# Shaping a minibinder against the cupin protein WbuC

The starting design is a 63-residue, three-helix minibinder that lies mostly across loops of WbuC, a cupin fold metalloprotein from Magnetospirillum gryphiswaldense. Every structure and outcome here is a computer prediction, untested in the laboratory.

Target: MVPPMKTVTHATLADLAAEAAAAPRRRKNRNLHEHLDDPIQRLLNALEPGTYIRPHRHPDGVWELFTLLSGACSILVFDAQGVVTQRVDLAQDGTLAAEIPAGAWHGVVARRPGTVVIEVKPGPYVPGSFAAWAPEEGSDGAATCLDWLQRAQVGESFGHD

Starting design: VTEDDITPEERRRFRVMVRANNRRLDREGADPDDEALSDQFRADVEAEFGPEKADVLFAFERA

Folding the sequences together gives this model.
């Protein structure tokens, strides 16, 4: 007996985006993997423009493929000091997917309401390491950092403007 | 402290801790990326191995 295929429909995206919009964090994930210990993690992530994902990195060897399903988002890569070294804007009429190199410091921001991405990365899940220069989620500096992440370009760092 | 300072037994204990934490998160339906939960797990690992080894384990060890 073969289990049914897992599917992602337009209704799936709309429902998850509504959950994200209602959530205090302004984002909501939905795992396609059965367990956090699965060797390949596949998940949806609905992101609203107000969500602050603290810049972080994963263990060495953990790359992260982002594919845009709806809306628009941006991925930033930083050096160890917090200087932006790469920025990729994902949009329905532009770049559709990007892979964050293993071990890279990175940040993600949603540019439009109703943004949903599908993420693929090696498992098992291990918590990421937060960048020391980035404010903690819920702290006084988080909103300012989020605003900066929306506009930051290669060569800039947080706190220098 | 480098990767070479971490014994195979310490690597196994870290992997056990990671998998135990993952099973707890799965049972509770919790968001693994919640900062408070992530901070607590990091604190648990620091208590087990010390902060320097914990930093190396989180940077390099895949469970």
């Amino acid at each position: 007996m073969v289990p049914p295929m897992k599917t992602v429909t337009h209704a799936t995206l709309a429902d998850l985006a509504a959950e994200a919009a209602a959530a205090p964090r302004r984002r909501k994930n939905r795992n396609l993997h059965e367990h956090l210990d699965d060797p390949i993690q596949r998940l949806l992530n609905a992101l609203e423009p107000g969500t602050y994902i603290r810049p972080h990195r994963h263990p060495d060897g953990v790359w992260e493929l982002f594919t845009l399903l709806s809306g628009a988002c941006s991925i930033l890569v930083f050096d160890a000091q917090g200087v932006v070294t790469q920025r990729v804007d994902l949009a329905q009429d532009g770049t559709l997917a990007a892979e964050i190199p293993a071990g890279a410091w990175h940040g993600v921001v949603a540019r439009r309401p109703g943004t949903v991405v599908i993420e693929v990365k090696p498992g098992p899940y291990v918590p990421g390491s937060f960048a020391a220069w980035a404010p903690e989620e819920g702290s006084d500096g988080a909103a300012t950092c989020l605003d900066w992440l929306q506009r930051a370009q290669v060569g800039e760092s947080f706190g220098h403007d | 402290v480098t990767e070479d300072d971490i014994t195979p037994e310490e690597r196994r204990r870290f992997r056990v801790m990671v998998r135990a934490n993952n099973r707890r998160l799965d049972r509770e339906g919790a968001d693994p990326d919640d900062e408070a939960l992530s901070d607590q797990f990091r604190a648990d690992v620091e208590a087990e191995f010390g902060p320097e080894k914990a930093d190396v384990l989180f940077a390099f060890e895949r469970a």

Helix 1 meets the target's Leu36, Asp37 and Tyr125, and the central loop that follows reaches its Arg25. Helix 2 lies by the target's Pro127 and Phe130, while helix 3 and the tail sit near its Asp60 and Val126. Each mutant is compared with the reference, the best design so far.

## The three helices

Q: What does S38I do in helix 2?

A: The mutant is a better predicted binder. Ser38 only grazes the target's Pro127, whereas isoleucine rests against both Pro127 and Phe130, probably a better match for these nonpolar rings. This becomes the reference.

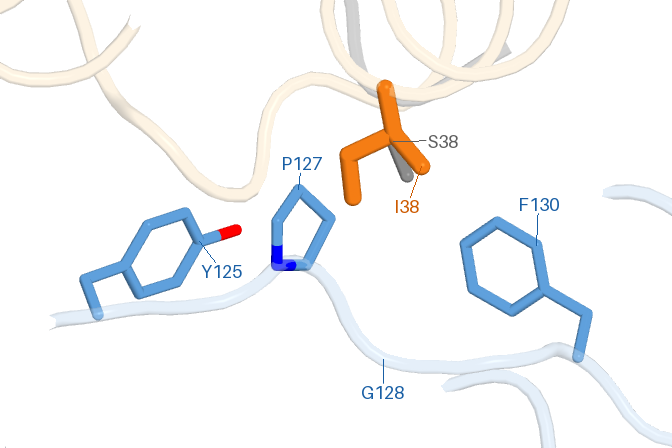
S38I near the target's Pro127 and Phe130, with the old side chain gray, the new one orange and target residues blue. Throughout, dashed lines are the polar contacts of just the one model drawn; the text follows the consensus of the predictions, so the two can differ.

Q: How does D33E/D39L/A59L/E61T fare?

A: It outperforms the reference in silico, and all four mutations carry forward. In helix 3, Leu59 keeps alanine's backbone hydrogen bond to the target's Asp60, adds one to Arg57, and nestles against Arg57 and Trp105. Leu39 reaches the target's Phe130, which Asp39 did not. Glu33 keeps the old hydrogen bonds and leans on the target's Tyr125, while position 61 stays peripheral. Extra nonpolar contact may explain the gain, but the credit cannot be divided.

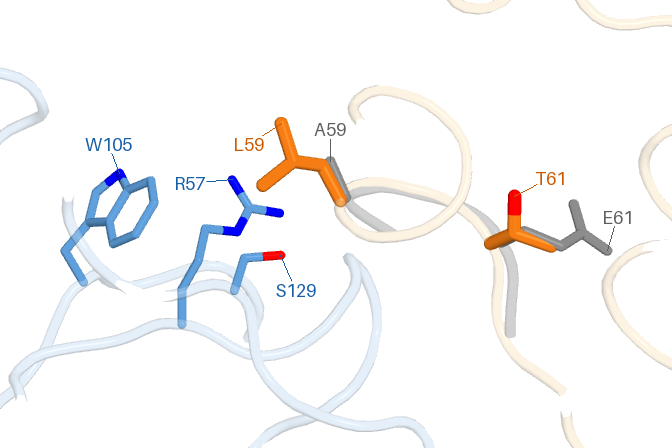
A59L and E61T with the target's Arg57, Trp105 and Ser129.

Q: What about E35Q/L59R?

A: Predicted binding is about unchanged, so the reference stays. Gln35 gives up a salt bridge with the target's Arg54 but removes a negative charge beside its Glu136 and Glu137. Arg59 loses leucine's packing and brings a positive charge near the target's Arg57. Gains and losses may cancel.

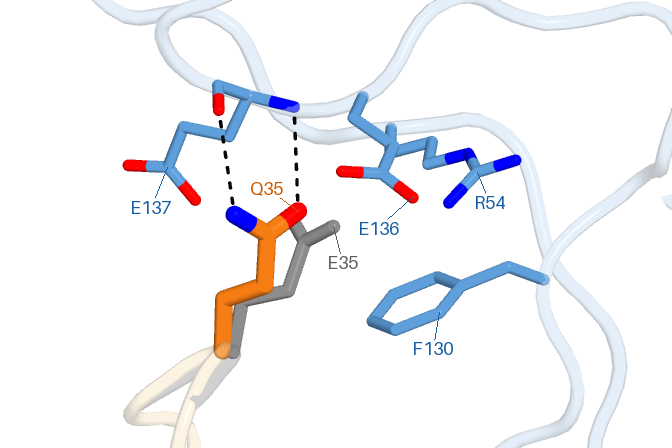
E35Q with the target's Arg54, Phe130, Glu136 and Glu137.

Q: Does R13A in helix 1 matter?

A: The mutant performs about the same in silico and is not kept. Neither side chain makes lasting contact with the target.

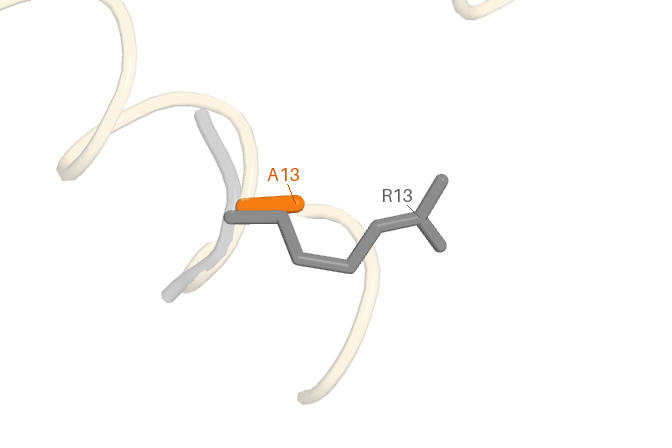
R13A, with no target residue close enough to draw.

Q: What happens with I38S/L59A?

A: It is a much poorer predicted binder. Ser38 still touches the target's Phe130 but loses Pro127, and Ala59 loses Arg57 and Trp105. The binder's tail also lets go of the target's Gly123 and Pro124. Shrinking both nonpolar side chains probably leaves too little packing.

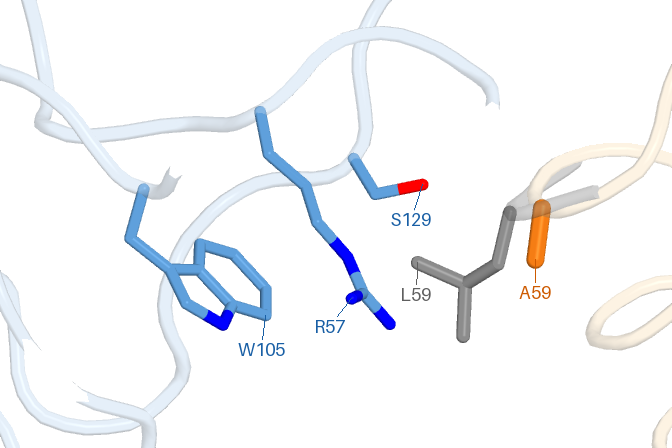
L59A with the target's Arg57, Trp105 and Ser129.

## The central loop and its flanking helices

Q: How does P32F/E35K compare?

A: It is a better predicted binder and becomes the reference. In the central loop, Phe32 keeps proline's contacts with the target's Leu36 and Tyr125 and extends to Asn29, Asn31 and Leu43 on the strands. Lys35 forfeits the salt bridge to the target's Arg54 but holds the hydrogen bond to Glu137's backbone, with a charge that should suit this acidic spot. Either mutation could drive the gain, which comes even as the binder's Ile38 and Leu39 lose packing.

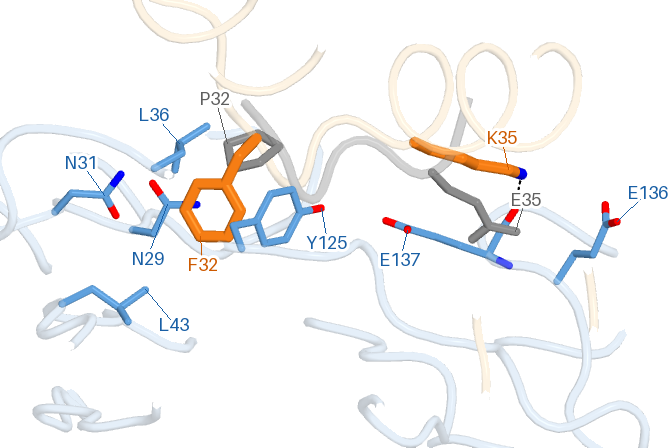
P32F and E35K with the target's Asn29, Asn31, Leu36, Leu43, Tyr125, Glu136 and Glu137.

Q: What is the effect of R19Y/R23H/L25I/L59H?

A: The mutant underperforms in silico. Helix 1 changes modestly: Tyr19 keeps the target's Asp37 and adds Pro124, His23 loses a faint touch on Asp37, and Ile25 stays on Leu36. His59 hydrogen-bonds to the target's Arg57 but leaves Trp105 and Ser129. That lost packing is a plausible cause, though no mutation is isolated.

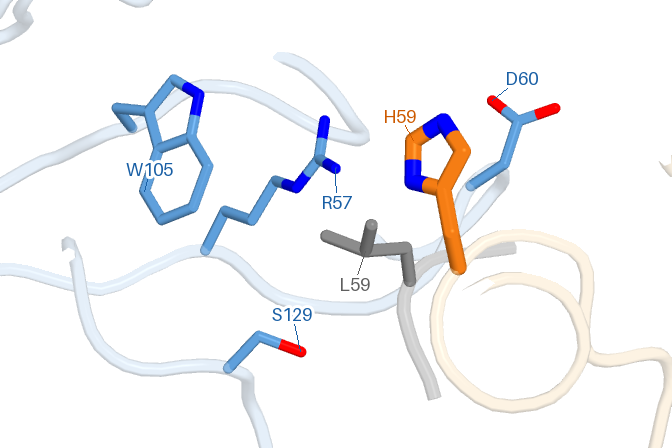
L59H with the target's Arg57, Asp60, Trp105 and Ser129.

Q: And R19A/L59F?

A: This is a poorer predicted binder. Ala19 scarcely reaches the target's Asp37, on which arginine rested. Phe59 stays against the target's Arg57 but trades Trp105 and Ser129 for Pro59, Asp60 and Gly103, and loses the backbone bond to Arg57. The ring may fit less well than leucine, or the shortened residue 19 may be responsible.

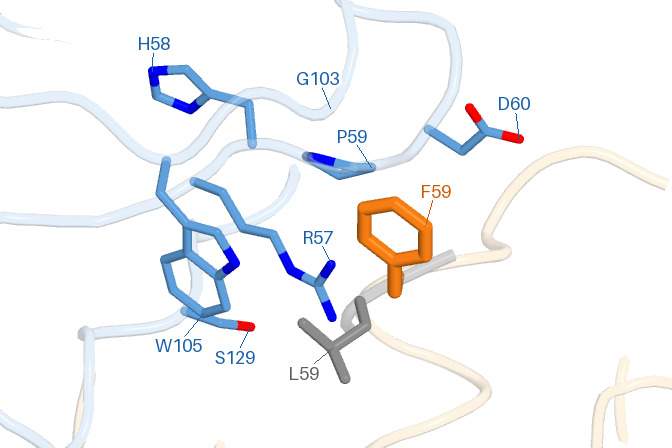
L59F with the target's Arg57, Pro59, Asp60, Gly103, Trp105 and Ser129.

Q: Where does V18Y/D34E lead?

A: It underperforms badly in silico, and the binder cannot be placed with confidence. In the reference, Val18 of helix 1 sits against the target's Val126, and Asp34 only brushes Arg25. Tyrosine may be too bulky there, but without a reliable pose this is conjecture.

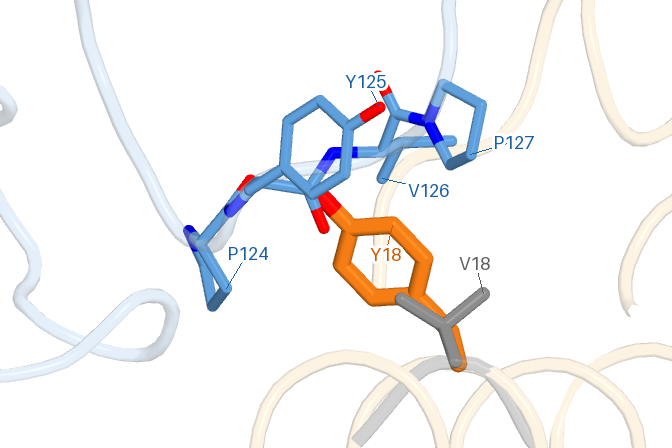
V18Y laid onto the reference pose, with the target's Pro124, Tyr125, Val126 and Pro127.

Q: What comes of R23V/F32L/I38M/F41V?

A: The result is a far poorer predicted binder. Leu32 keeps the target's Leu36 and Tyr125 but loses Asn29, Asn31 and Leu43, along with the backbone bond to Tyr125. Met38 settles on the target's Tyr125, Val41 still meets Pro127, and position 23 remains marginal. The central loop gains salt bridges but loses its hydrogen bonds to the target's Asn29. Losing the Phe32 ring is a likely contributor, although the other mutations cannot be cleared.

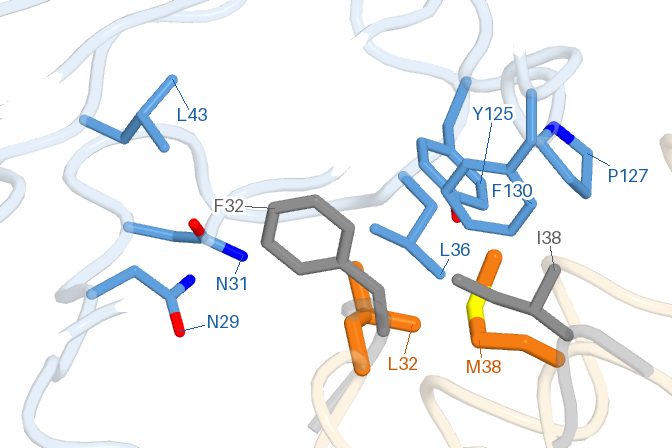
F32L and I38M with the target's Asn29, Asn31, Leu36, Leu43, Tyr125, Pro127 and Phe130.

Q: What does N22D do in helix 1?

A: The mutant underperforms sharply in silico, with no dependable pose. Asn22 sits against the target's Leu36 and Tyr125 and hydrogen-bonds to Asp37 and the Tyr125 backbone. Aspartate has nearly the same shape, but it lacks the amide's hydrogen bond donor and would put a negative charge beside the target's Asp37, which probably explains the drop.

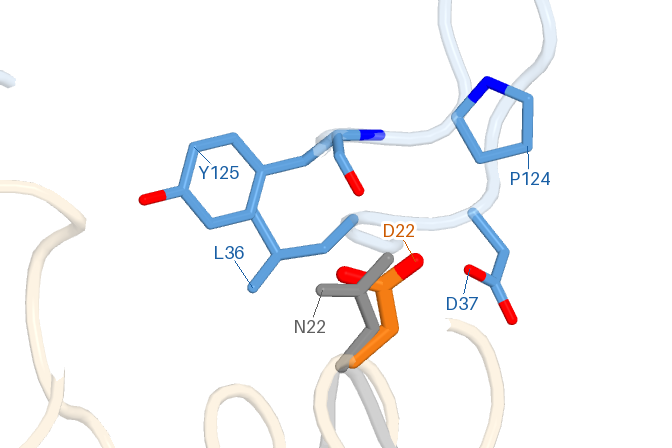
N22D laid onto the reference pose, with the target's Leu36, Asp37, Pro124 and Tyr125.

## Helix 3, the tail and the central loop

Q: How does F58W perform?

A: It is a much poorer predicted binder. Phe58 lies on the target's Val126 and Pro127. Tryptophan leaves Val126, reaches Ser129 and hydrogen-bonds to the backbone of Pro127 and Gly128. Meanwhile, the binder's Arg42 loses its bond to Gly128, and Leu59 its bond to Arg57. The larger ring seems to make its new contacts at its neighbours' expense.

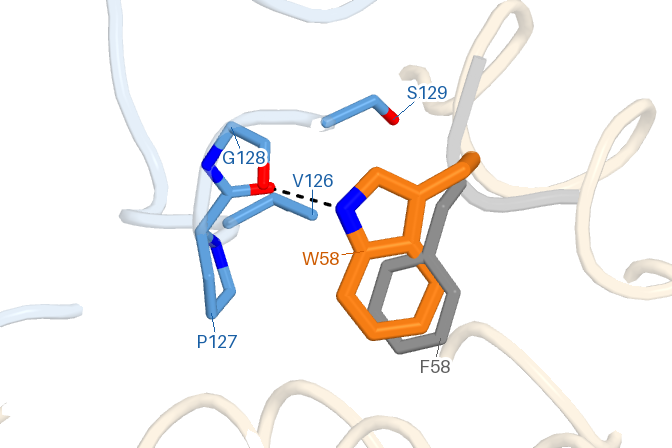
F58W with the target's Val126, Pro127, Gly128 and Ser129.

Q: What about V18L/R62Q?

A: The pair underperforms heavily in silico. Leu18 touches the target's Val126 as valine does. In the tail, Arg62 lies along the target's Asp60, Gly61 and Val62 and hydrogen-bonds to the Gly123 backbone, whereas Gln62 merely skims Asp60. The binder's Leu59 also slips off Trp105. This suggests that the long, positive arginine secures the tail, though V18L may contribute.

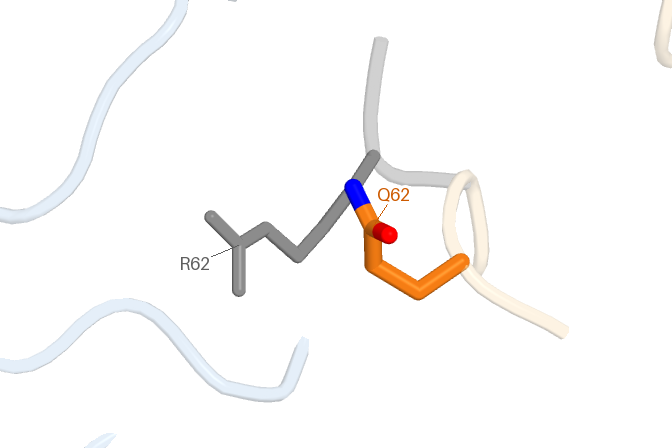
R62Q with the reference binder laid onto the mutant's pose and no target residue close enough to draw.

Q: What happens when E33D/I38S/L59A/T61E restores four starting residues?

A: The mutant is a far poorer predicted binder, and its placement is uncertain. In the reference, Glu33 hydrogen-bonds to the target's Arg25 and Asn29, Leu59 rests on Arg57, Trp105 and Ser129, and Ile38 and Thr61 touch only lightly. The outcome echoes I38S/L59A and suggests that Phe32 and Lys35 cannot hold the interface without support.

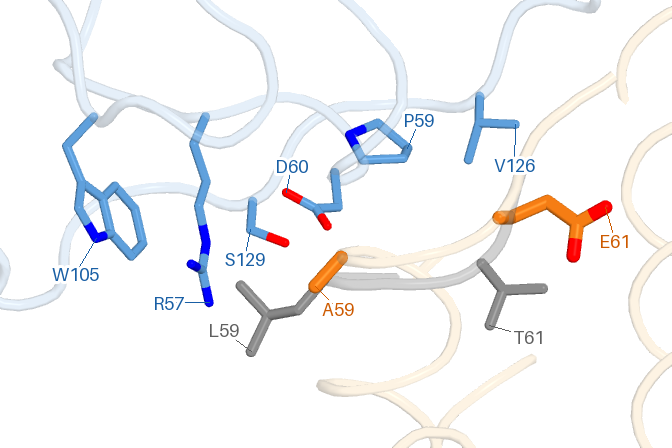
L59A and T61E with the target's Arg57, Pro59, Asp60, Trp105, Val126 and Ser129.

Q: What does D31Y do in the central loop?

A: It underperforms by a wide margin in silico. The binder's Asp31 hydrogen-bonds to the target's Asn29, while tyrosine only grazes Asn29 and Asn31. Next door, Phe32 loses the target's Asn31 and Leu36. The small polar residue may help hold the loop so that Phe32 can seat.

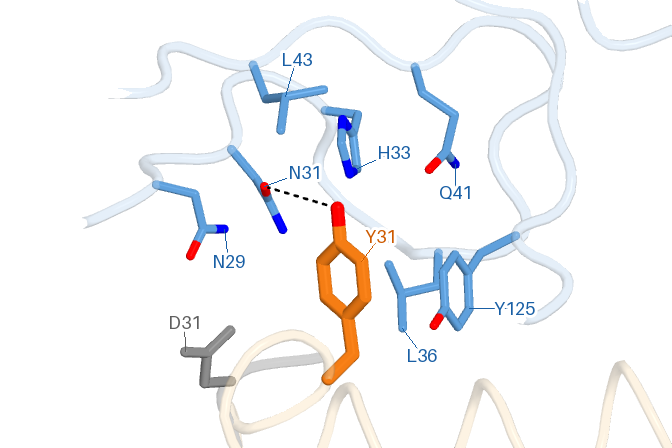
D31Y with the target's Asn29, Asn31, Leu36, Leu43 and Tyr125.

Q: How does L59A fare alone?

A: It is a poorer predicted binder. Alanine keeps the backbone bond to the target's Asp60 but gives up Arg57, Trp105 and Ser129. This isolates a contribution from leucine, probably through filling that patch. The drop is smaller than in the mutants that also carry I38S, although their other differences blur the comparison.

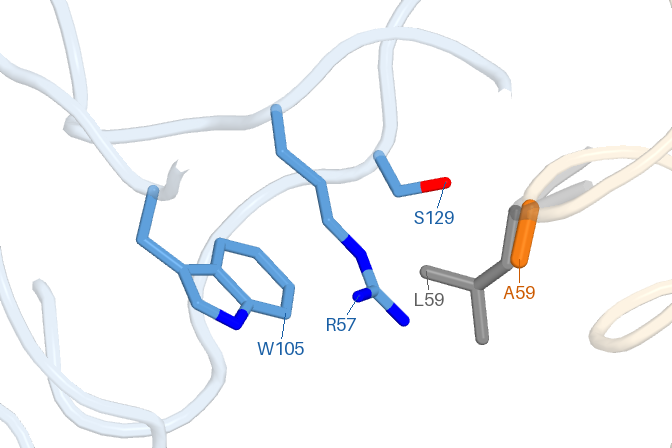
L59A with the target's Arg57, Trp105 and Ser129.

## The whole interface

The best design is the reference established by P32F/E35K. It carries P32F/D33E/E35K/S38I/D39L/A59L/E61T, has a confidently modelled interface, and far outperforms the starting design in silico.

Final design: VTEDDITPEERRRFRVMVRANNRRLDREGADFEDKALILQFRADVEAEFGPEKADVLFLFTRA

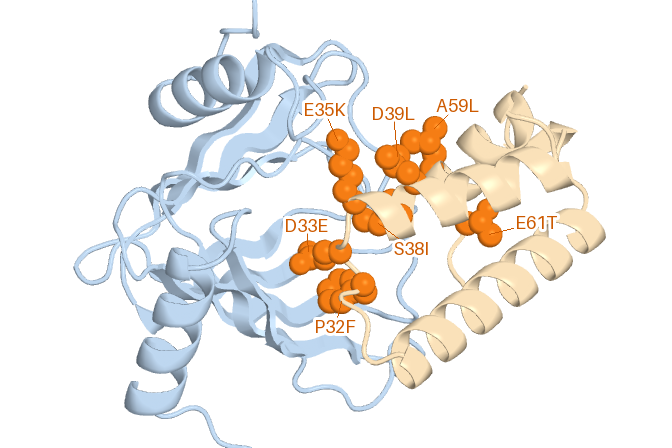
The final complex, with the target pale blue, the binder pale orange and side chains that differ from the start as orange spheres.

The predictions favor nonpolar side chains of well-matched size. Single mutations support Leu59 against the target's Arg57 and Trp105, and Phe58 on its Val126 and Pro127. Isoleucine is preferred to serine at binder position 38, though its contacts are light in the final model. Phe32, spanning the target's Leu36, Leu43 and Tyr125, is supported only by combined mutations.

Among polar residues, the predictions favor a neutral amide at binder position 22 beside the target's Asp37, and aspartate at 31 for its Asn29. Less certainly, they favor arginine at 62 along the target's Asp60 loop and lysine at 35 near its Glu136 and Glu137. They argue against an acid at binder position 22, tyrosine at 31, tryptophan at 58, alanine at 59 and possibly a bulky ring at 18. New hydrogen bonds or salt bridges appear to be poor compensation when they disturb the packing around them.